The target is the Immunity MXAN-0049 protein domain-containing protein from Paenibacillus.

Target sequence: MYYFRLQQDKRFFDSLRLEQVSRDMEIDERNIVFVKDDGEQPVYLDFIDHPRWLVSDRMKGLLEKYDRFLRFYSAVLTGRSTQRQDIYWFMEPGVADCLSERTQVDASGALRPLVLAETKVRRERIFRVAGVKEDILIVRLDVAESLQRRGFTGLHFTPVELA

Starting minibinder: NMAEEILAAVTRDIEENPDATAEELQEIIKEDIEELFPDYEVTVRVFVFDNSDGSTAVVVGVVVGGKFYVINHKVKDGEIKVVLYVFPVKN

This is the structural model for those sequences.
């Protein structure tokens, strides 16, 4: 079985800039997120992973079909200058204790390599990796293929080693 | 003062129409704001959500009188929270 790390496409880093959103904030208190749109026109990607995981309404609709336990909290992206309002969702996947003993951490705290324990991920389709500071989102092959077939923007998939 | 009238009208319309769709609520709110400010062009957008924590939210955007009003009406555990944001429309 194949698994992939899902990240935002680096070519679009900072193309959609969210105001007053932080990695550590309580996500359930935000139904509105303001977007900086008074300069360069934002690119409204389907997947945003910085500072938090957000997905477009269309992408949420697909992901719910693969995992009914995904948690979503509304985030109406609101452009102050353009008055544009778009439905997005903060996404909180289930957390899995999934790391193999072969996973190594470098001096910066990054996982090199990231290795999943095959016996720990048998039924997981979409999950966050437990026990690490880095925000690591993993999707199974069937989810990755479904996302790619539908042409969602802002996605980058990196294969993940199993042991 | 205009902000207060808009907030009151929007809040009332949301709370009096708990089963309305976003489209129905948008029409109701637009008509009420047009009646309050008949000499203005009014644009209204409404979004209605059920969040994974069991809370519900209605987000309303109103453009009128050169300003953009954004209202969040959230119900969680029986408590209502209403927040208003106001921005100038730059043209």
């Amino acid at each position: 079985m194949y698994y992939f790390r899902l990240q935002q496409d680096k070519r679009f880093f900072d193309s959609l800039r969210l105001e007053q959103v932080s990695r550590d904030m309580e996500i359930d208190e935000r139904n509105i997120v303001f977007v900086k749109d008074d300069g360069e026109q934002p690119v409204y990607l389907d997947f945003i992973d910085h500072p938090r995981w957000l997905v477009s309404d269309r992408m949420k609709g697909l992901l719910e079909k693969y995992d009914r336990f995904l948690r979503f909290y509304s985030a109406v992206l609101t452009g102050r200058s353009t008055q544009r309002q778009d439905i997005y969702w903060f996404m909180e996947p289930g957390v899995a204790d999934c790391l193999s003993e072969r996973t190594q951490v470098d001096a910066s705290g990054a996982l090199r390599p990231l290795v999943l324990a095959e016996t720990k991920v048998r039924r997981e389709r979409i999950f966050r990796v437990a026990g690490v500071k880095e925000d690591i989102l993993i999707v199974r092959l069937d989810v990755a293929e479904s996302l790619q077939r539908r042409g969602f923007t802002g996605l980058h998939f990196t294969p993940v080693e199993l042991a | 003062n205009m902000a207060e009238e808009i907030l009151a009208a929007v809040t009332r319309d949301i709370e009096e129409n708990p089963d309305a769709t976003a489209e129905e609520l948008q029409e109701i709110i637009k008509e009420d704001i047009e009646e309050l400010f008949p000499d203005y062009e009014v644009t209204v957008r409404v979004f209605v959500f059920d969040n994974s924590d069991g809370s519900t939210a209605v987000v309303v955007g109103v453009v009128v009188g050169g300003k953009f009003y954004v209202i969040n009406h959230k119900v969680k555990d029986g408590e209502i929270k209403v927040v208003l944001y106001v921005f100038p429309v730059k043209n």

Every structure and every effect on binding described here comes from computation, not from experiment.

The first trial takes the starting binder as the template and changes F to L at position 49 and D to E at position 50. F49, in the first strand, lies against the target's S74, V76, I87 and W89, while D50 only grazes W89. Set against the template, the variant is predicted to bind far worse. It cannot be placed reliably on the target, so neither edit can be singled out.

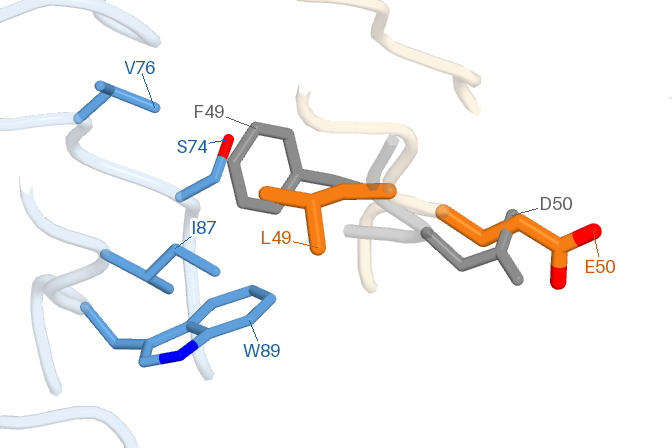
F to L at position 49 and D to E at position 50, overlaid on the template's pose, with old side chains gray, new ones orange, and target S74, V76, I87 and W89 blue. Each close-up shows one of several predicted models, with close polar atoms joined by dashes; only those that persist from model to model count as bonds in the text.

Next come F to Y at position 68 and V to D at position 83. The binder's F68, in the third strand, rests on target T78, Q83 and Q85; its V83 has no lasting contact. The pair weakens predicted binding. Y68 keeps T78 and Q83 and hydrogen-bonds to Q85, so the contacts do not explain the loss, though aspartate may sit poorly in the fourth strand.

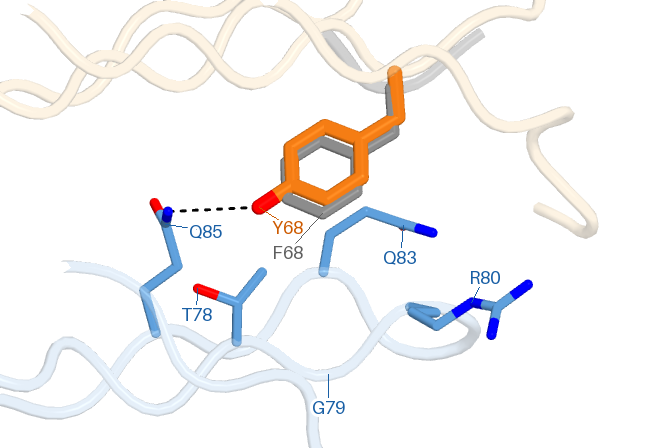
F to Y at position 68, beside target T78, Q83 and Q85.

The third trial changes D to L at position 50 and I to V at position 71, residues that only brush target W89 and I32, respectively. Modelled binding is far worse than the template's. No dependable pose emerges; perhaps these strand residues matter to the binder's own structure.

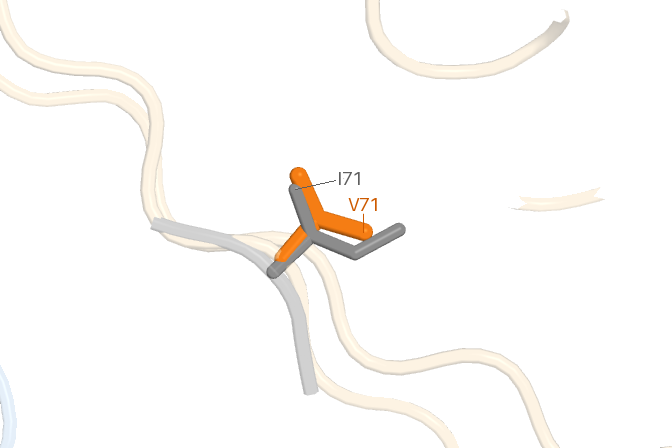
I to V at position 71, overlaid on the template's pose.

Now take F to R at position 47 and N to L at position 51, both in the first strand. F47 covers target V76, Q85 and I87, while N51 touches Y73 and hydrogen-bonds to the side chain and backbone of S74. It would seem that these edits leave predicted affinity lower. The binder docks differently, R47 bonding to target Q20 and touching F34, and L51 meeting R80 and S81. Leucine cannot supply asparagine's hydrogen bonds, which may contribute.

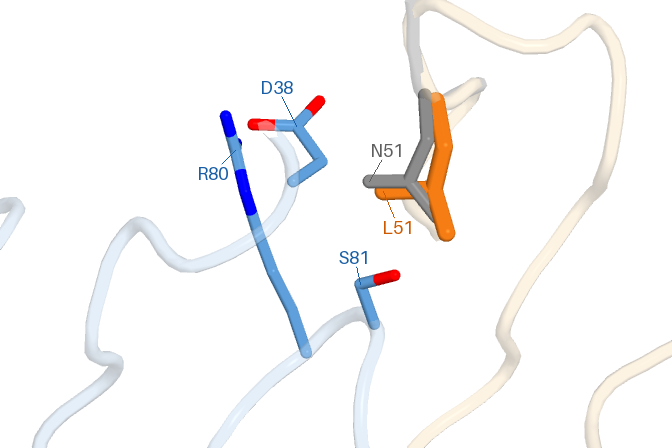
N to L at position 51 near target D38, R80 and S81, with the template overlaid on the new pose.

The fifth trial pairs R to Q at position 45 with F to L at position 68. R45 skims target Q83, R84 and Q85, adjoining the patch under F68. Introduced into this binder, the edits are about neutral for computed binding. Yet the pose changes, with both new residues only just reaching target I32, so this does not show that leucine can do phenylalanine's job.

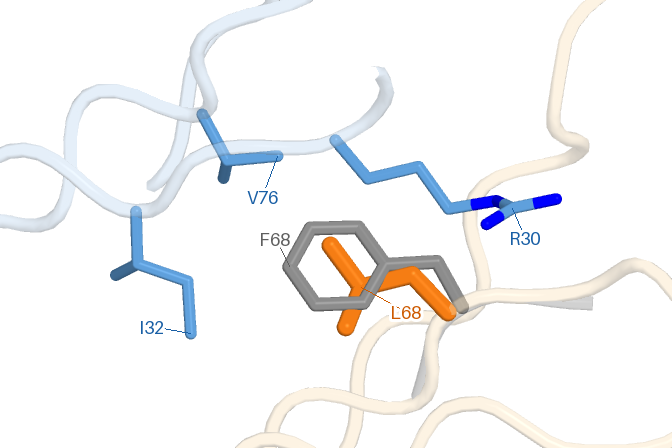
F to L at position 68 near target R30, I32 and V76, with the template overlaid on the new pose.

Then come F to H at position 47, over target V76, Q85 and I87, and Y to F at position 85, where the fourth strand meets target I32 and F34. Predicted affinity stays about the same, and the template is retained. H47 keeps Q85 and I87, and F85 keeps both partners, suggesting that a flat ring does most of the work at each site.

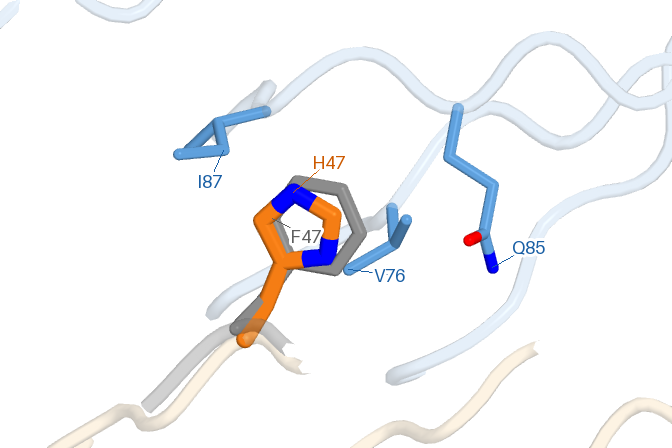
F to H at position 47, beside target V76, Q85 and I87.

The seventh trial changes F to E at position 47 and S to L at position 52. F47 lies on a largely hydrophobic patch, and the loop residue S52 nestles against target R71, F72 and Y73, hydrogen-bonding to the F72 backbone. Against the template, predicted binding proves far inferior, with no trustworthy placement. A charge beside target V76 and I87, or bulk in that snug loop, could each be costly.

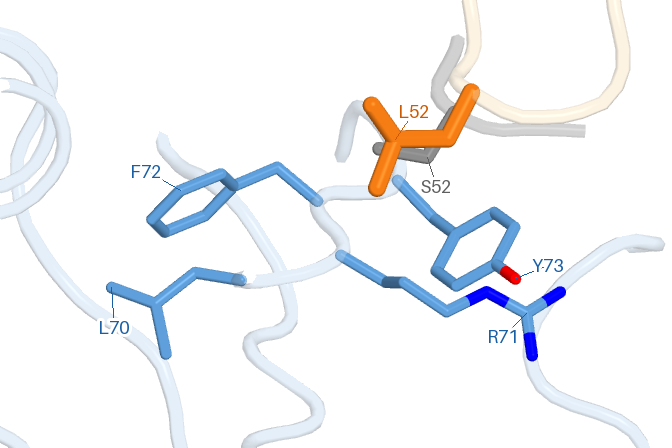
S to L at position 52, overlaid on the template's pose beside target R71, F72 and Y73.

Next are D to E at position 53 and F to M at position 68. The loop residue D53 touches target Y73 and sits near the like charge of D28; F68 covers T78, Q83 and Q85. The edits greatly weaken modelled binding and leave the pose uncertain. Glutamate presumably preserves the repulsion while methionine gives up the ring, but their effects cannot be separated.

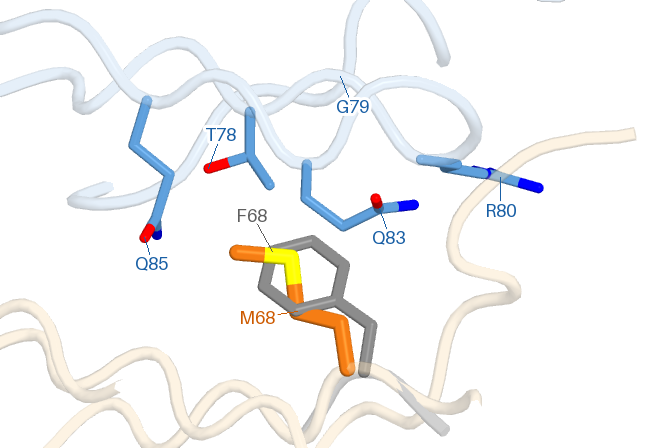
F to M at position 68, overlaid on the template's pose beside target T78, Q83 and Q85.

The ninth trial makes R to Y at position 45, on the fringe of target Q83 to Q85, and A to Y at position 57, where the second strand touches target N31. Computed binding is worse than the template's. The binder relocates, and Y57 hydrogen-bonds to the backbone of target R80 and S81. Possibly a tyrosine does not fit where alanine sat.

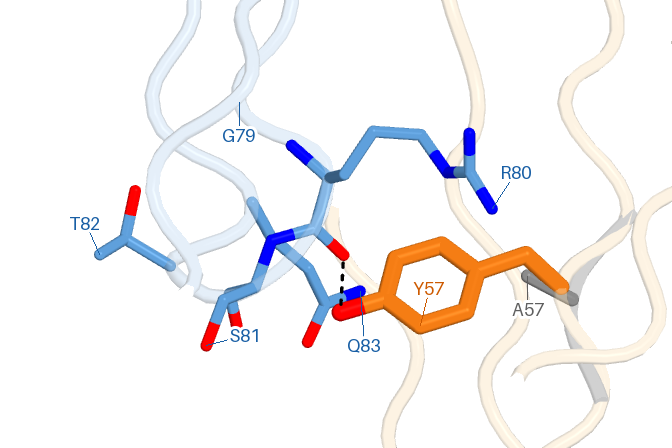
A to Y at position 57 near target R80, S81 and Q83, with the template overlaid on the new pose.

Consider D to G at position 53 with K to F at position 74. Both old residues face target D28, D53 with a like charge and K74 with a hydrogen bond to its backbone. These edits appear to leave predicted affinity about where it was, and are not kept. G53 makes no lasting contact, and F74 leans on target E29. Relief from repulsion may be offset by the lost interactions.

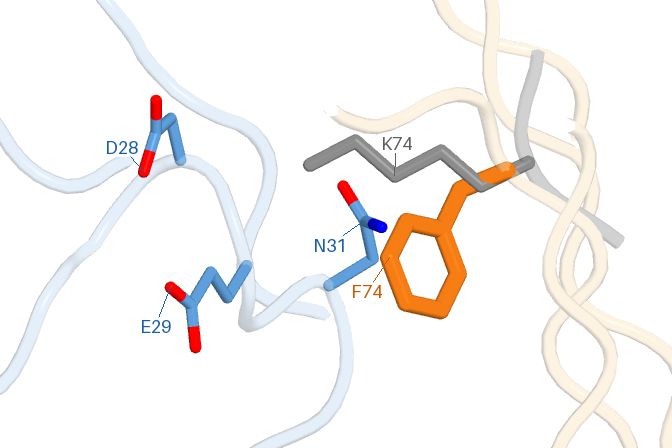
K to F at position 74, beside target D28, E29 and N31.

The eleventh trial combines F to L at position 47, over target V76, Q85 and I87, with N to L at position 51, the partner of target Y73 and S74. In this binder they are a large setback for predicted binding. No pose is convincing, plausibly because the first strand loses both its ring at 47 and its bonds to S74.

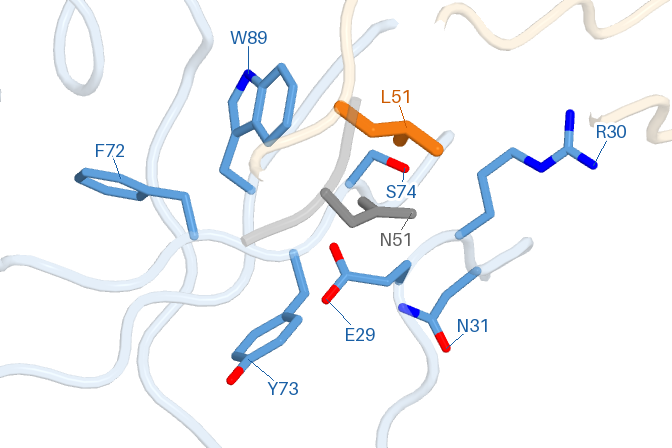
N to L at position 51, near target N31, Y73, S74 and W89.

Another pairing is N to Q at position 51 and F to R at position 68, replacing the residues that meet target S74 and the T78, Q83 and Q85 patch, respectively. Predicted affinity drops steeply, and the binder finds no clear seat. Glutamine keeps the amide but may be too long to bond in the same way, though the arginine could equally be responsible.

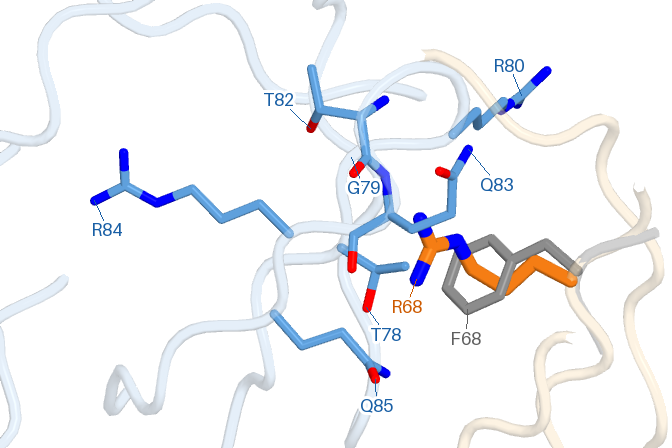
F to R at position 68, overlaid on the template's pose beside target T78, R80, Q83 and Q85.

The thirteenth trial changes F to L at position 49 and G to A at position 61. F49 lies on target S74, V76, I87 and W89, while G61, in the second strand, scarcely reaches Q85. Compared with the template, the variant is predicted to bind less well. It docks differently, with L49 on target F34 and R80 and A61 on I32. The added methyl may disturb the original fit, but it is not tested alone.

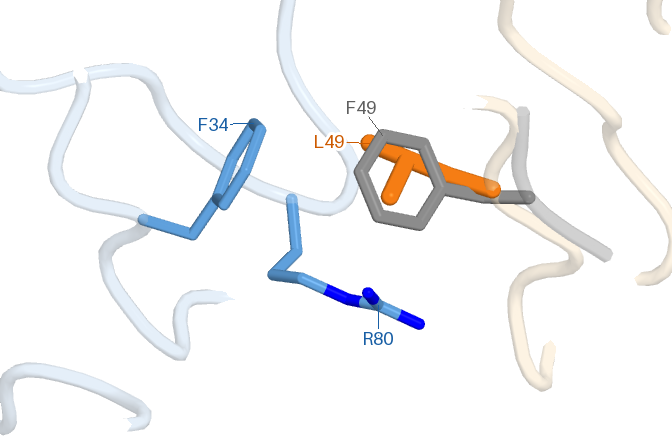
F to L at position 49 near target F34 and R80, with the template overlaid on the new pose.

Next come D to N at position 53, beside target D28 and Y73, and Y to F at position 85, on target I32 and F34. The pair improves predicted binding, and the variant becomes the template. N53 keeps Y73 and now hydrogen-bonds to D28, while F85 retains F34. Turning a repulsion into a hydrogen bond is the likeliest reason, particularly as F85 earlier belonged to a neutral pair, although neither edit is isolated.

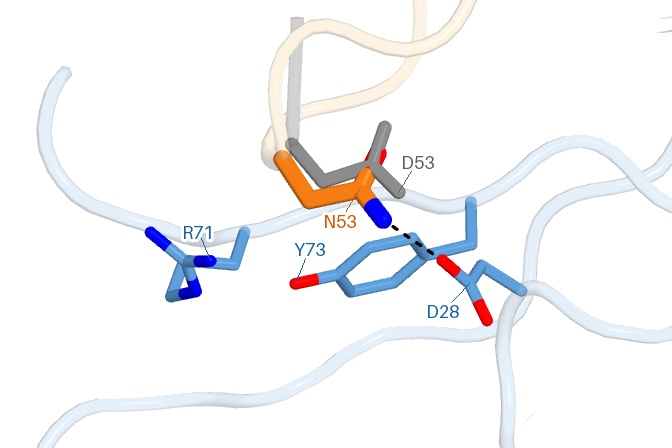
D to N at position 53, beside target D28, R71 and Y73.

On this template, the fifteenth trial makes L to I at position 7 and F to Y at position 68. L7, in the first helix, has no lasting target contact; F68 is the ring over target T78 and Q83. Modelled binding is far worse than the template's. The binder slips, taking Y68 to target R30 and V76, while F49 loses its packing with I87 and W89, and S52 with F72. A β-branched residue might unsettle the helix, but the contacts do not establish the cause.

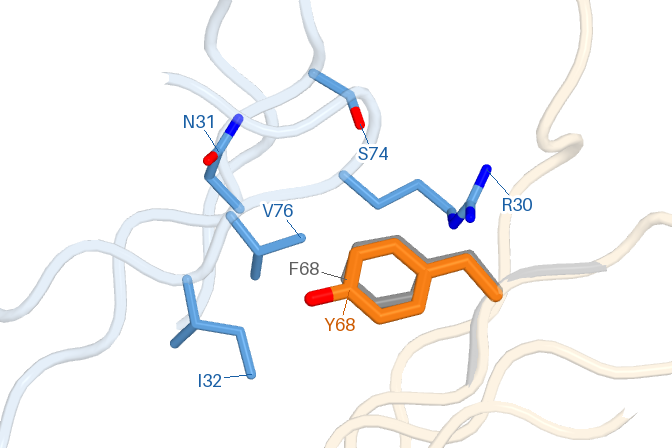
F to Y at position 68 near target R30 and V76, with the template overlaid on the new pose.

The same template then receives F to L at position 49 and F to Y at position 68, altering the rings that face target I87 and W89 and target T78 and Q83, respectively. It would seem that predicted affinity ends up far higher, and both edits are kept. L49 lies on target S74, I87 and W89, Y68 holds T78 and Q83, and the binder's V70 now reaches T78 too. These modest changes hardly explain so large a gain. Both edits appeared earlier in losing pairs, so their value probably depends on the accompanying residues.

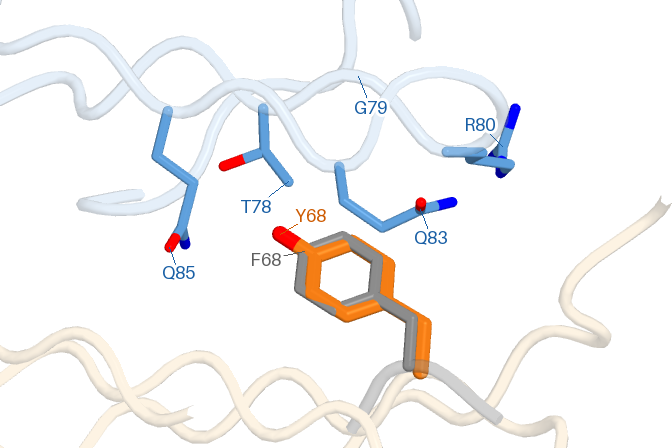
F to Y at position 68, beside target T78, Q83 and Q85.

The best design thus carries L49, N53, Y68 and F85, and is predicted to bind far better than the starting binder.

Final sequence: NMAEEILAAVTRDIEENPDATAEELQEIIKEDIEELFPDYEVTVRVFVLDNSNGSTAVVVGVVVGGKYYVINHKVKDGEIKVVLFVFPVKN

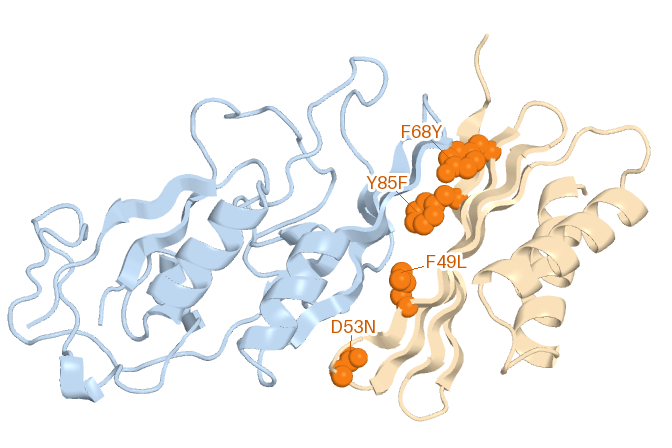
The whole final complex, with the target pale blue, the binder pale orange and the side chains that differ from the start as orange spheres.

The predictions favor a binder that lays a largely hydrophobic sheet across this target's strands. They prefer a flat ring at binder position 47 over target Q85 and I87, and an aromatic residue at 85, which shares target F34 with the binder's F87. Leucine at 49, against target I87 and W89, and tyrosine at 68, against T78 and Q83, are favored together in a binder already carrying N53 and F85. The binder's V59 and V70, never varied, cover target I32.

At the polar edge, the models favor short hydrogen-bonding side chains: N51 for target S74, S52 for the F72 backbone, and a neutral amide at 53 for D28. They argue against an acid facing D28, a charge at 47, larger residues at 52 or 57, and replacing N51 or D50. Since every edit came with a partner, each of these preferences remains an inference from combinations.